Q: The target is an Rrf2 family transcriptional regulator from a Chloroflexota bacterium.

Target sequence: MLSRRADYGVRAMLDVALQSPTNRLVVAEIAERQSIPAHFLAKIVPRLARAGLLQTSLGASGGVTLAVPADQITLLQIIEAIDGPLTLNLCSIDPIQCHQSKDCVLLDVWCNAQTKLNETLAQTRLVDLVAHQRRVASENKS

Starting nanobody, numbered sequentially: QVQLQESGGGLVQAGGSLRLSCAASGNTSNINVLGWYRQAPGKEREFVAAIPRAGIAFYADSVKGRFTISRDNAKNTVYLQMNSLKPEDTAVYYCASNGPGYWGQGTQVTVSS

The predicted pose of the binder on its target:
Amino acid sequence: MLSRRADYGVRAMLDVALQSPTNRLVVAEIAERQSIPAHFLAKIVPRLARAGLLQTSLGASGGVTLAVPADQITLLQIIEAIDGPLTLNLCSIDPIQCHQSKDCVLLDVWCNAQTKLNETLAQTRLVDLVAHQRRVASENKS
Amino acid sequence: QVQLQESGGGLVQAGGSLRLSCAASGNTSNINVLGWYRQAPGKEREFVAAIPRAGIAFYADSVKGRFTISRDNAKNTVYLQMNSLKPEDTAVYYCASNGPGYWGQGTQVTVSS
């Protein structure tokens, strides 16, 4: 299941991509714009930075930027940076272990579903989400 | 407070290979992602590849399968192995620490047909 932290992480990454072609964003402003509780964002940002998705800097002018371009970042990468590998069940992680169980008949179904889930999330790039958000905002103007 | 020094550029025929190096020095403790961008004459700078200290490298679609980025964390050095080079790869290649704006001086790569 997609965790609340992973959802907030995706929203934070989208905010950074929307706001910061040239400047660092203050983490508190990201939290306010996206309605993310500060304690969640404090845990999320370091995970995104460790994965190479955000770059952080220290000091009074500290903040975050994308570490790589938005067209190189997938939804799957964001989710996995926060929650680790996204799995439907234990059998999808270790097919050999599951193969020895009485539930072996379902293994192909779970593996196929896992593959399709990962493919869908890996095909969605952060740049696509930015473009979609900008189209929606443009359509709402006179 | 961080210096990036590229080397390894040059002239090579199409189908050939080059290996670029980038040594980072100075206060590098806060730098996680290092990578390569390139700029051809008359074009905007574009992303090529990047790699964090630990984890999976990122590649532009145009170079996947032909270029490999790697790093030696003990030496604070990243490498770009460029194989199956095409004339379209001709550009000045810049080493960069993404986000904070540290850039090397650039090294010219020219691929002749």
């Amino acid at each position: 299941m997609l965790s609340r932290r992973a959802d907030y992480g995706v929203r934070a990454m989208l905010d950074v991509a929307l706001q910061s072609p040239t400047n660092r964003l203050v983490v508190a402003e990201i939290a306010e714009r996206q309605s993310i509780p500060a304690h969640f964002l404090a845990k999320i940002v370091p995970r995104l930075a460790r994965a190479g998705l955000l770059q952080t800097s220290l000091g009074a002018s500290g903040g975050v930027t994308l570490a790589v371009p938005a067209d190189q970042i997938t939804l799957l990468q964001i989710i996995e940076a926060i929650d680790g590998p996204l799995t439907l069940n234990l059998c999808s992680i270790d097919p050999i272990q599951c193969h020895q169980s009485k539930d072996c008949v379902l293994l192909d179904v779970w593996c196929n579903a896992q593959t399709k889930l990962n493919e869908t999330l890996a095909q969605t790039r952060l740049v696509d989400l930015v473009a979609h958000q900008r189209r929606v905002a443009s359509e709402n103007k006179s | 407070q961080v210096q990036l020094q590229e080397s390894g550029g040059g002239l090579v025929q199409a189908g050939g290979s080059l290996r670029l190096s980038c040594a980072a020095s100075g206060n590098t403790s806060n730098i996680n992602v290092l990578g390569w961008y390139r700029q051809a004459p008359g074009k905007e700078r574009e992303f090529v590849a990047a790699i964090p200290r630990a984890g999976i490298a990122f590649y532009a679609d145009s170079v996947k399968g032909r270029f490999t980025i790697s790093r030696d964390n003990a030496k604070n050095t990243v490498y770009l192995q460029m194989n199956s080079l095409k004339p379209e790869d001709t550009a000045v290649y810049y080493c960069a620490s993404n986000g904070p704006g540290y850039w090397g001086q650039g090294t010219q790569v020219t691929v002749s047909s």

A: All structures and outcomes here are computed, and none rests on a binding measurement.

Q: The first trial makes V33H, A54Q and Y59N in the binder. V33, in CDR1, rests against target G52 and A67, while CDR2's A54 and Y59 graze target R50 and Q72 respectively. What happens?

A: Predicted affinity falls sharply, and no reliable pose emerges. Histidine may be too bulky and polar for valine's place, but the edits cannot be judged separately.

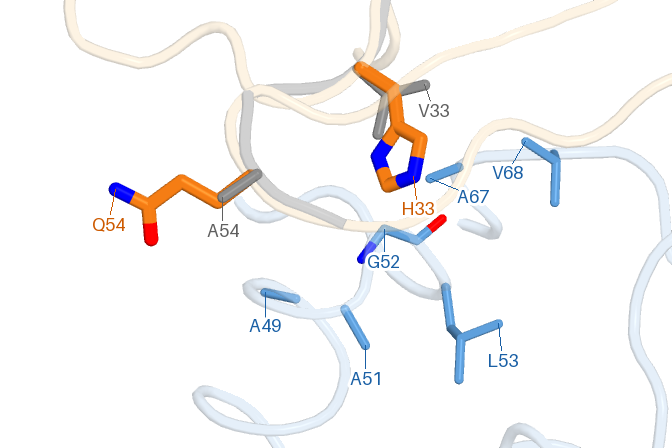
V33H and A54Q overlaid on the parent's pose near target R50's neighbours A49 and A51, and near G52 and A67, with old side chains gray, new ones orange and target residues blue. Throughout, dashed lines are the polar contacts of just the one model drawn; the text counts only contacts that most of the models share.

Q: Next are N32Y, N98V and P100T. N32, in CDR1, hydrogen-bonds to the backbone of target A49. In CDR3, N98 touches target A67 and bonds to its backbone, and P100 brushes target R24.

A: This variant is far inferior by the score, with no dependable placement. Replacing both asparagines plausibly costs their hydrogen bonds.

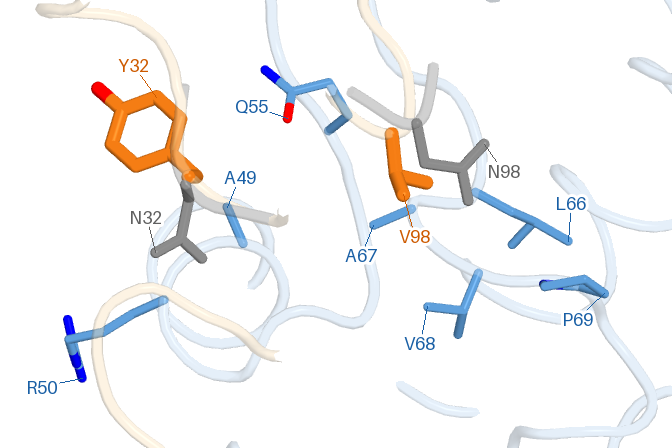
N32Y and N98V overlaid on the parent's pose near target A49 and A67.

Q: What about P52G with Y59K? P52, in CDR2, lightly touches target R50, A51 and G52, and Y59 grazes target Q72.

A: The pair is predicted to bind worse, and its pose is uncertain. Glycine may loosen the loop, or the tyrosine may be missed.

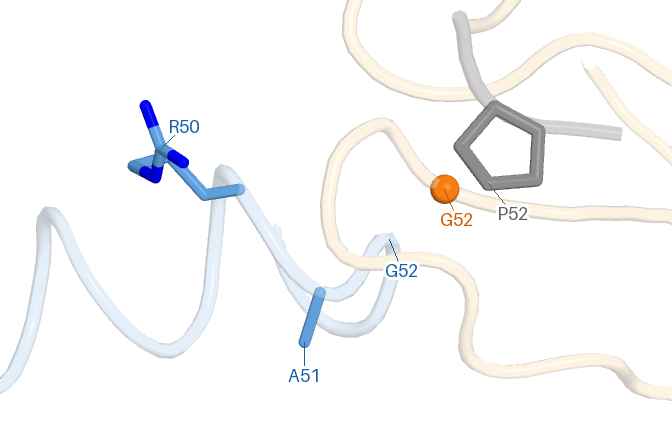
P52G with target R50, A51 and G52.

Q: And P100I alone, where the proline brushes target R24?

A: The predicted effect is positive, and this becomes the parent. Isoleucine lies against target Q55, probably because its longer nonpolar side chain reaches a strand that proline does not.

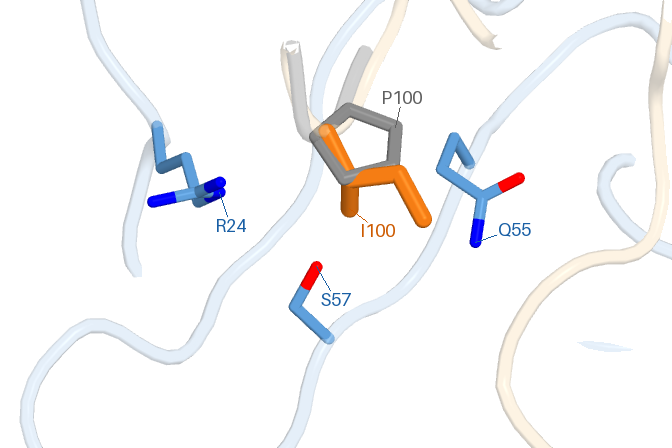
P100I with target R24, Q55 and S57.

Q: Now N98L. In this parent, N98 only skims target L66 and A67.

A: It is predicted to be very damaging, leaving no trustworthy pose. Such faint contacts do not explain so large a loss.

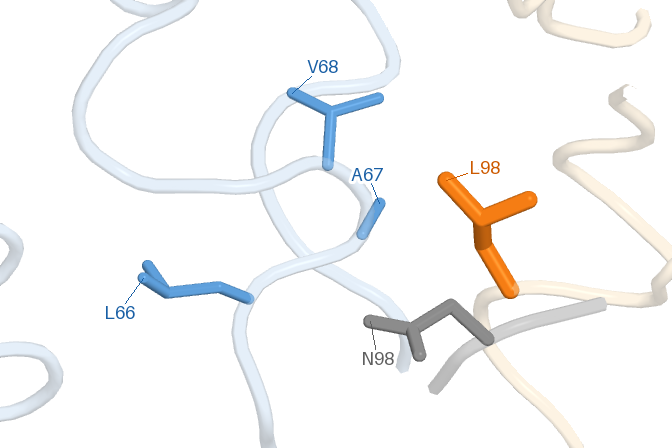
N98L overlaid on the parent's pose near target L66, A67 and V68.

Q: The next trial combines N30S, P52S and N98L. N30, in CDR1, has a backbone hydrogen bond with target Q55, P52 now rests on target A51 and G52, and N98 skims target L66 and A67.

A: Predicted affinity rises greatly, and all three edits carry forward. S30 keeps the backbone bond, S52 makes no stable contact, and L98 nestles against target A67, V68 and P69. The binder's Y37 also meets target P69, and its I56 meets target A51. Since N98L alone scores badly, context matters: perhaps removing the proline lets the binder settle differently on this nonpolar patch.

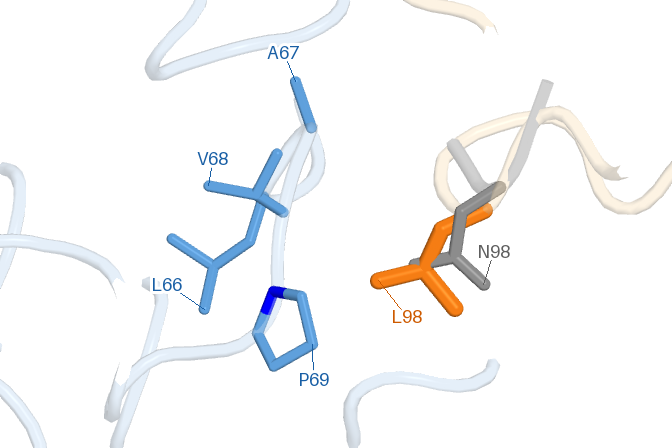
N98L with target L66, A67, V68 and P69.

Q: What of V33L, F58M and L98F? V33 sits on target G52 and A67, CDR2's F58 on target G52, L53 and V68, and L98 on target A67, V68 and P69.

A: The variant is predicted to bind much worse and has no convincing pose. All three stay hydrophobic, which suggests that shape matters as well as polarity.

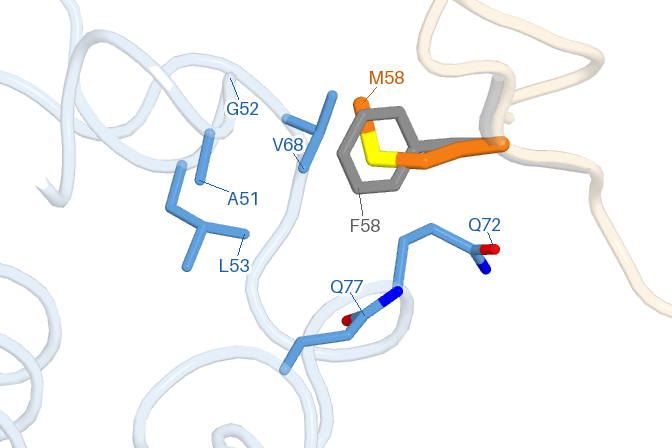
F58M overlaid on the parent's pose near target G52, L53 and V68.

Q: Then come V33F, F58L and I100N. V33 and F58 both touch target G52, and I100 lies against target Q55.

A: The predicted effect is strongly negative, with the placement unresolved. A ring at 33 could crowd the target while leucine underfills 58, though no edit is isolated.

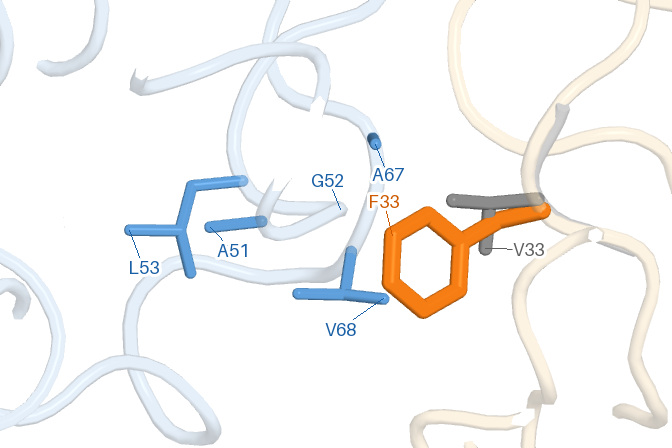
V33F overlaid on the parent's pose near target G52 and A67.

Q: How do F58I and G99D fare? F58 covers target G52, L53 and V68, and CDR3's G99 has a backbone hydrogen bond with target T65.

A: Predicted affinity drops steeply, and the pose is unreliable. Isoleucine lacks the flat ring, and aspartate may not fit where glycine approaches the target's strand.

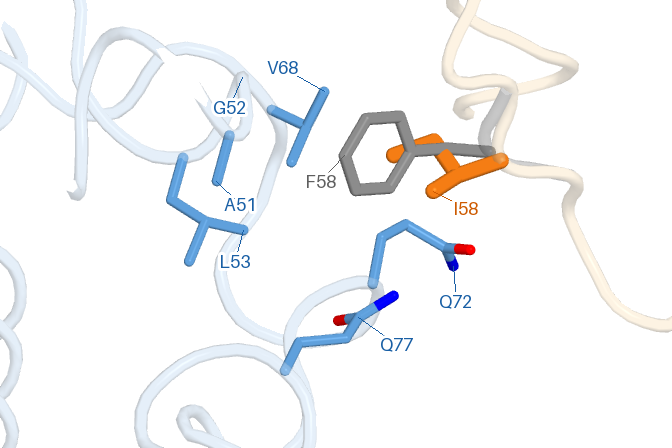
F58I overlaid on the parent's pose near target G52, L53 and V68.

Q: And N32W alone, replacing the asparagine bonded to target A49's backbone?

A: By the score it is far inferior, and no clear pose forms. The site probably needs a compact hydrogen-bonding side chain, which tryptophan cannot mimic.

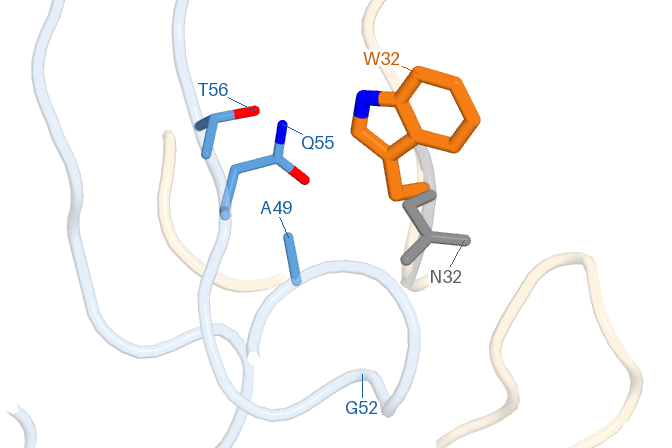
N32W overlaid on the parent's pose near target A49, G52 and Q55.

Q: Next are N32T, F58Y and I100Y. N32 bonds to target A49, F58 covers target G52, L53 and V68, and I100 touches target Q55.

A: Together they are predicted to be severely damaging, with no settled pose. Threonine may be too short for the bond, and a hydroxyl at 58 may suit the nonpolar patch poorly. Neither explanation is tested alone.

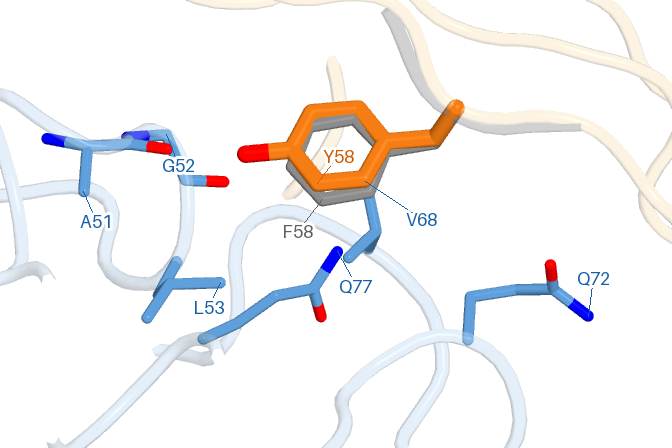
F58Y overlaid on the parent's pose near target G52, L53 and V68.

Q: What does Y59S do, where the tyrosine just grazes target Q72?

A: Predicted binding is much worse, and the pose becomes doubtful. The contact hardly explains this. Tyrosine may instead support the binder's own fold beside F58, which would also fit the trials containing Y59N and Y59K.

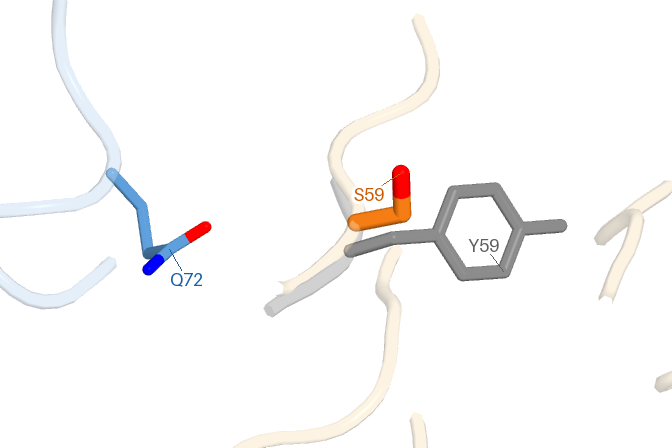
Y59S with target Q72.

Q: Now V33S with F58V. V33 touches target G52 and A67, and F58 touches target G52, L53 and V68.

A: The predicted effect is heavily negative. The binder adopts a different pose, with S33 brushing target Q77 and V58 against target P69 and Q72. Shrinking both residues likely removes the packing that holds it over target G52.

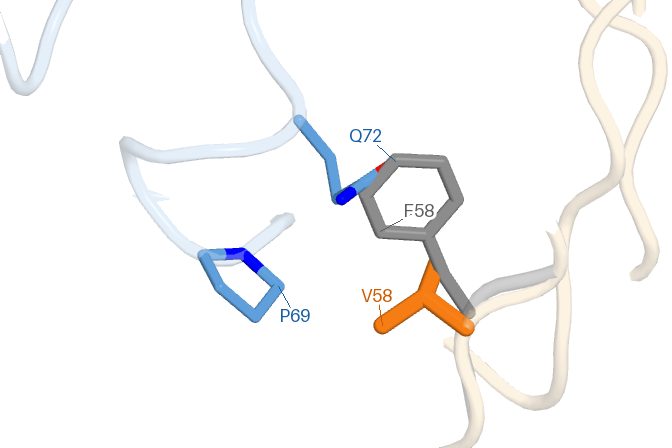
F58V with target P69 and Q72, the old binder overlaid on the new pose.

Q: S30N restores the starting residue. S30 has a backbone hydrogen bond with target Q55.

A: It is predicted to be tolerated, scoring about the same, and the parent stays. The bond persists, as expected of a backbone interaction, although binder Y37 loses target P69. This suggests N30S contributes little to the earlier gain.

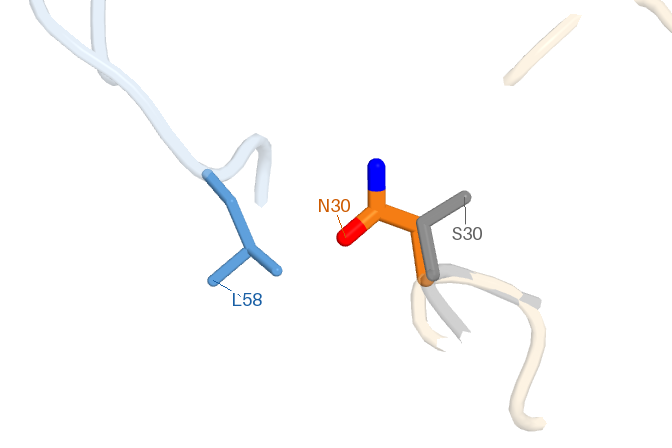
S30N with target L58.

Q: And S30Y, at that same position bonded to target Q55?

A: Predicted affinity plunges, and no credible pose remains. Serine and asparagine both fit, so the large ring probably lacks room.

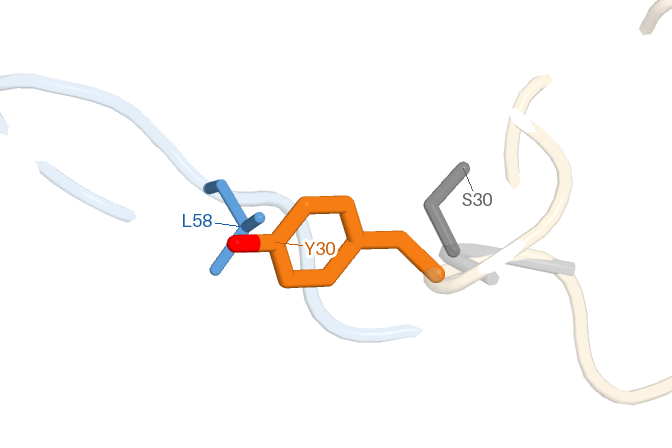
S30Y overlaid on the parent's pose near target L58.

Q: What about N32D with G99P? N32 bonds to target A49's backbone, and G99's backbone bonds to target T65.

A: The pair is greatly inferior by the score, with an uncertain pose. Aspartate loses the side-chain hydrogen-bond donor and proline the backbone one, so either could be responsible.

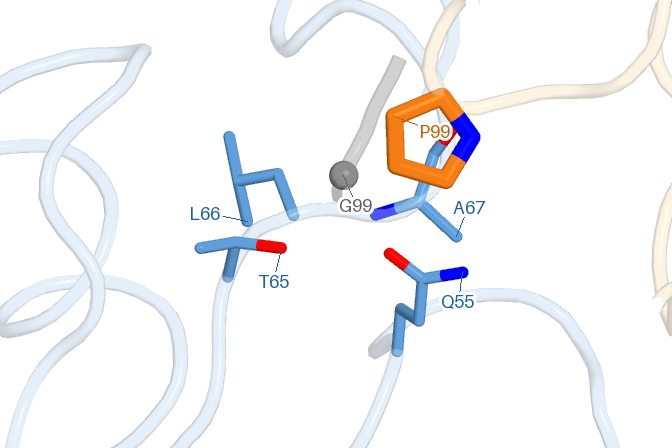
G99P with target Q55, T65, L66 and A67.

Q: Then N32F and Y59S, where N32 bonds to target A49 and Y59 grazes target Q72?

A: This is predicted to bind far worse, without a dependable pose. Phenylalanine cannot make the hydrogen bond, but Y59S already does comparable predicted harm alone.

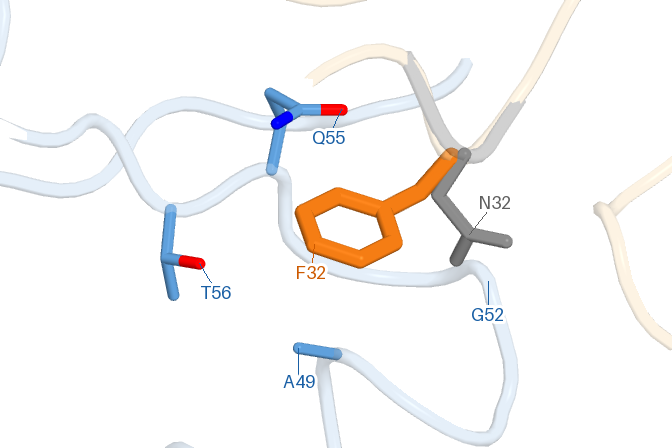
N32F overlaid on the parent's pose near target A49, G52 and Q55.

Q: What about L98G with I100N? L98 rests against target A67, V68 and P69, and I100 against target Q55.

A: The pair is predicted to be advantageous and becomes the parent. G98 only skims target Q55 and A67, and N100 has no lasting contact. However, G99 gives up its bond to target T65 and gains a backbone-to-backbone bond with target A67, while framework F47 gains target V68. A more flexible CDR3 may lie closer along the target's backbone, outweighing the lost packing, though neither edit can claim the credit alone.

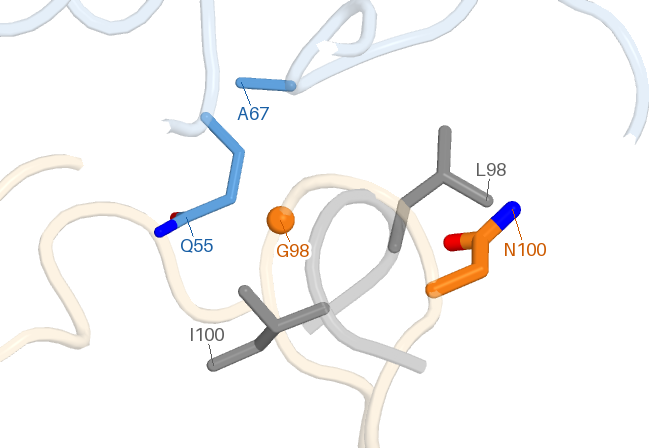
L98G and I100N with target Q55 and A67, the old binder overlaid on the new pose.

Q: Which design is best overall?

A: That last one, which differs from the start by N30S, P52S, N98G and P100N. It is far superior to the start by the score, and its interface is predicted with confidence.

Final sequence: QVQLQESGGGLVQAGGSLRLSCAASGNTSSINVLGWYRQAPGKEREFVAAISRAGIAFYADSVKGRFTISRDNAKNTVYLQMNSLKPEDTAVYYCASGGNGYWGQGTQVTVSS

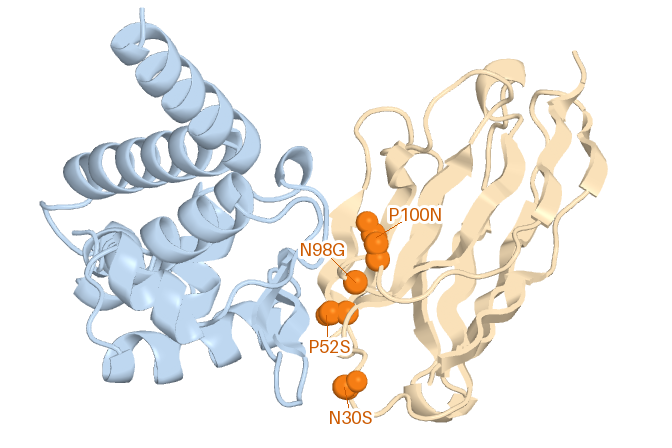
The whole final complex, with the target pale blue, the binder pale orange and side chains that differ from the start as orange spheres.

Q: What does this target want from a binder?

A: The predictions favor close-fitting nonpolar side chains over target A51, G52, L53, A67, V68 and P69. In the binder these are V33, I56 and F58, helped by framework Y37 and F47. Every variant that changes V33 or F58 scores far worse, though always alongside another edit.

They also favor hydrogen bonds involving backbone: N32 to target A49, a small residue at 30 to target Q55, and G99 to target L66 and A67. Binder D61 forms a salt bridge with target R125, though the like charge of binder K64 lies nearby, and neither position is tested.

Positions 98 and 100 depend on context, with glycine and asparagine scoring best alongside S52. The predictions argue against bulky rings at 30 and 32, against replacing G99, and against losing Y59, however slight its contact with the target.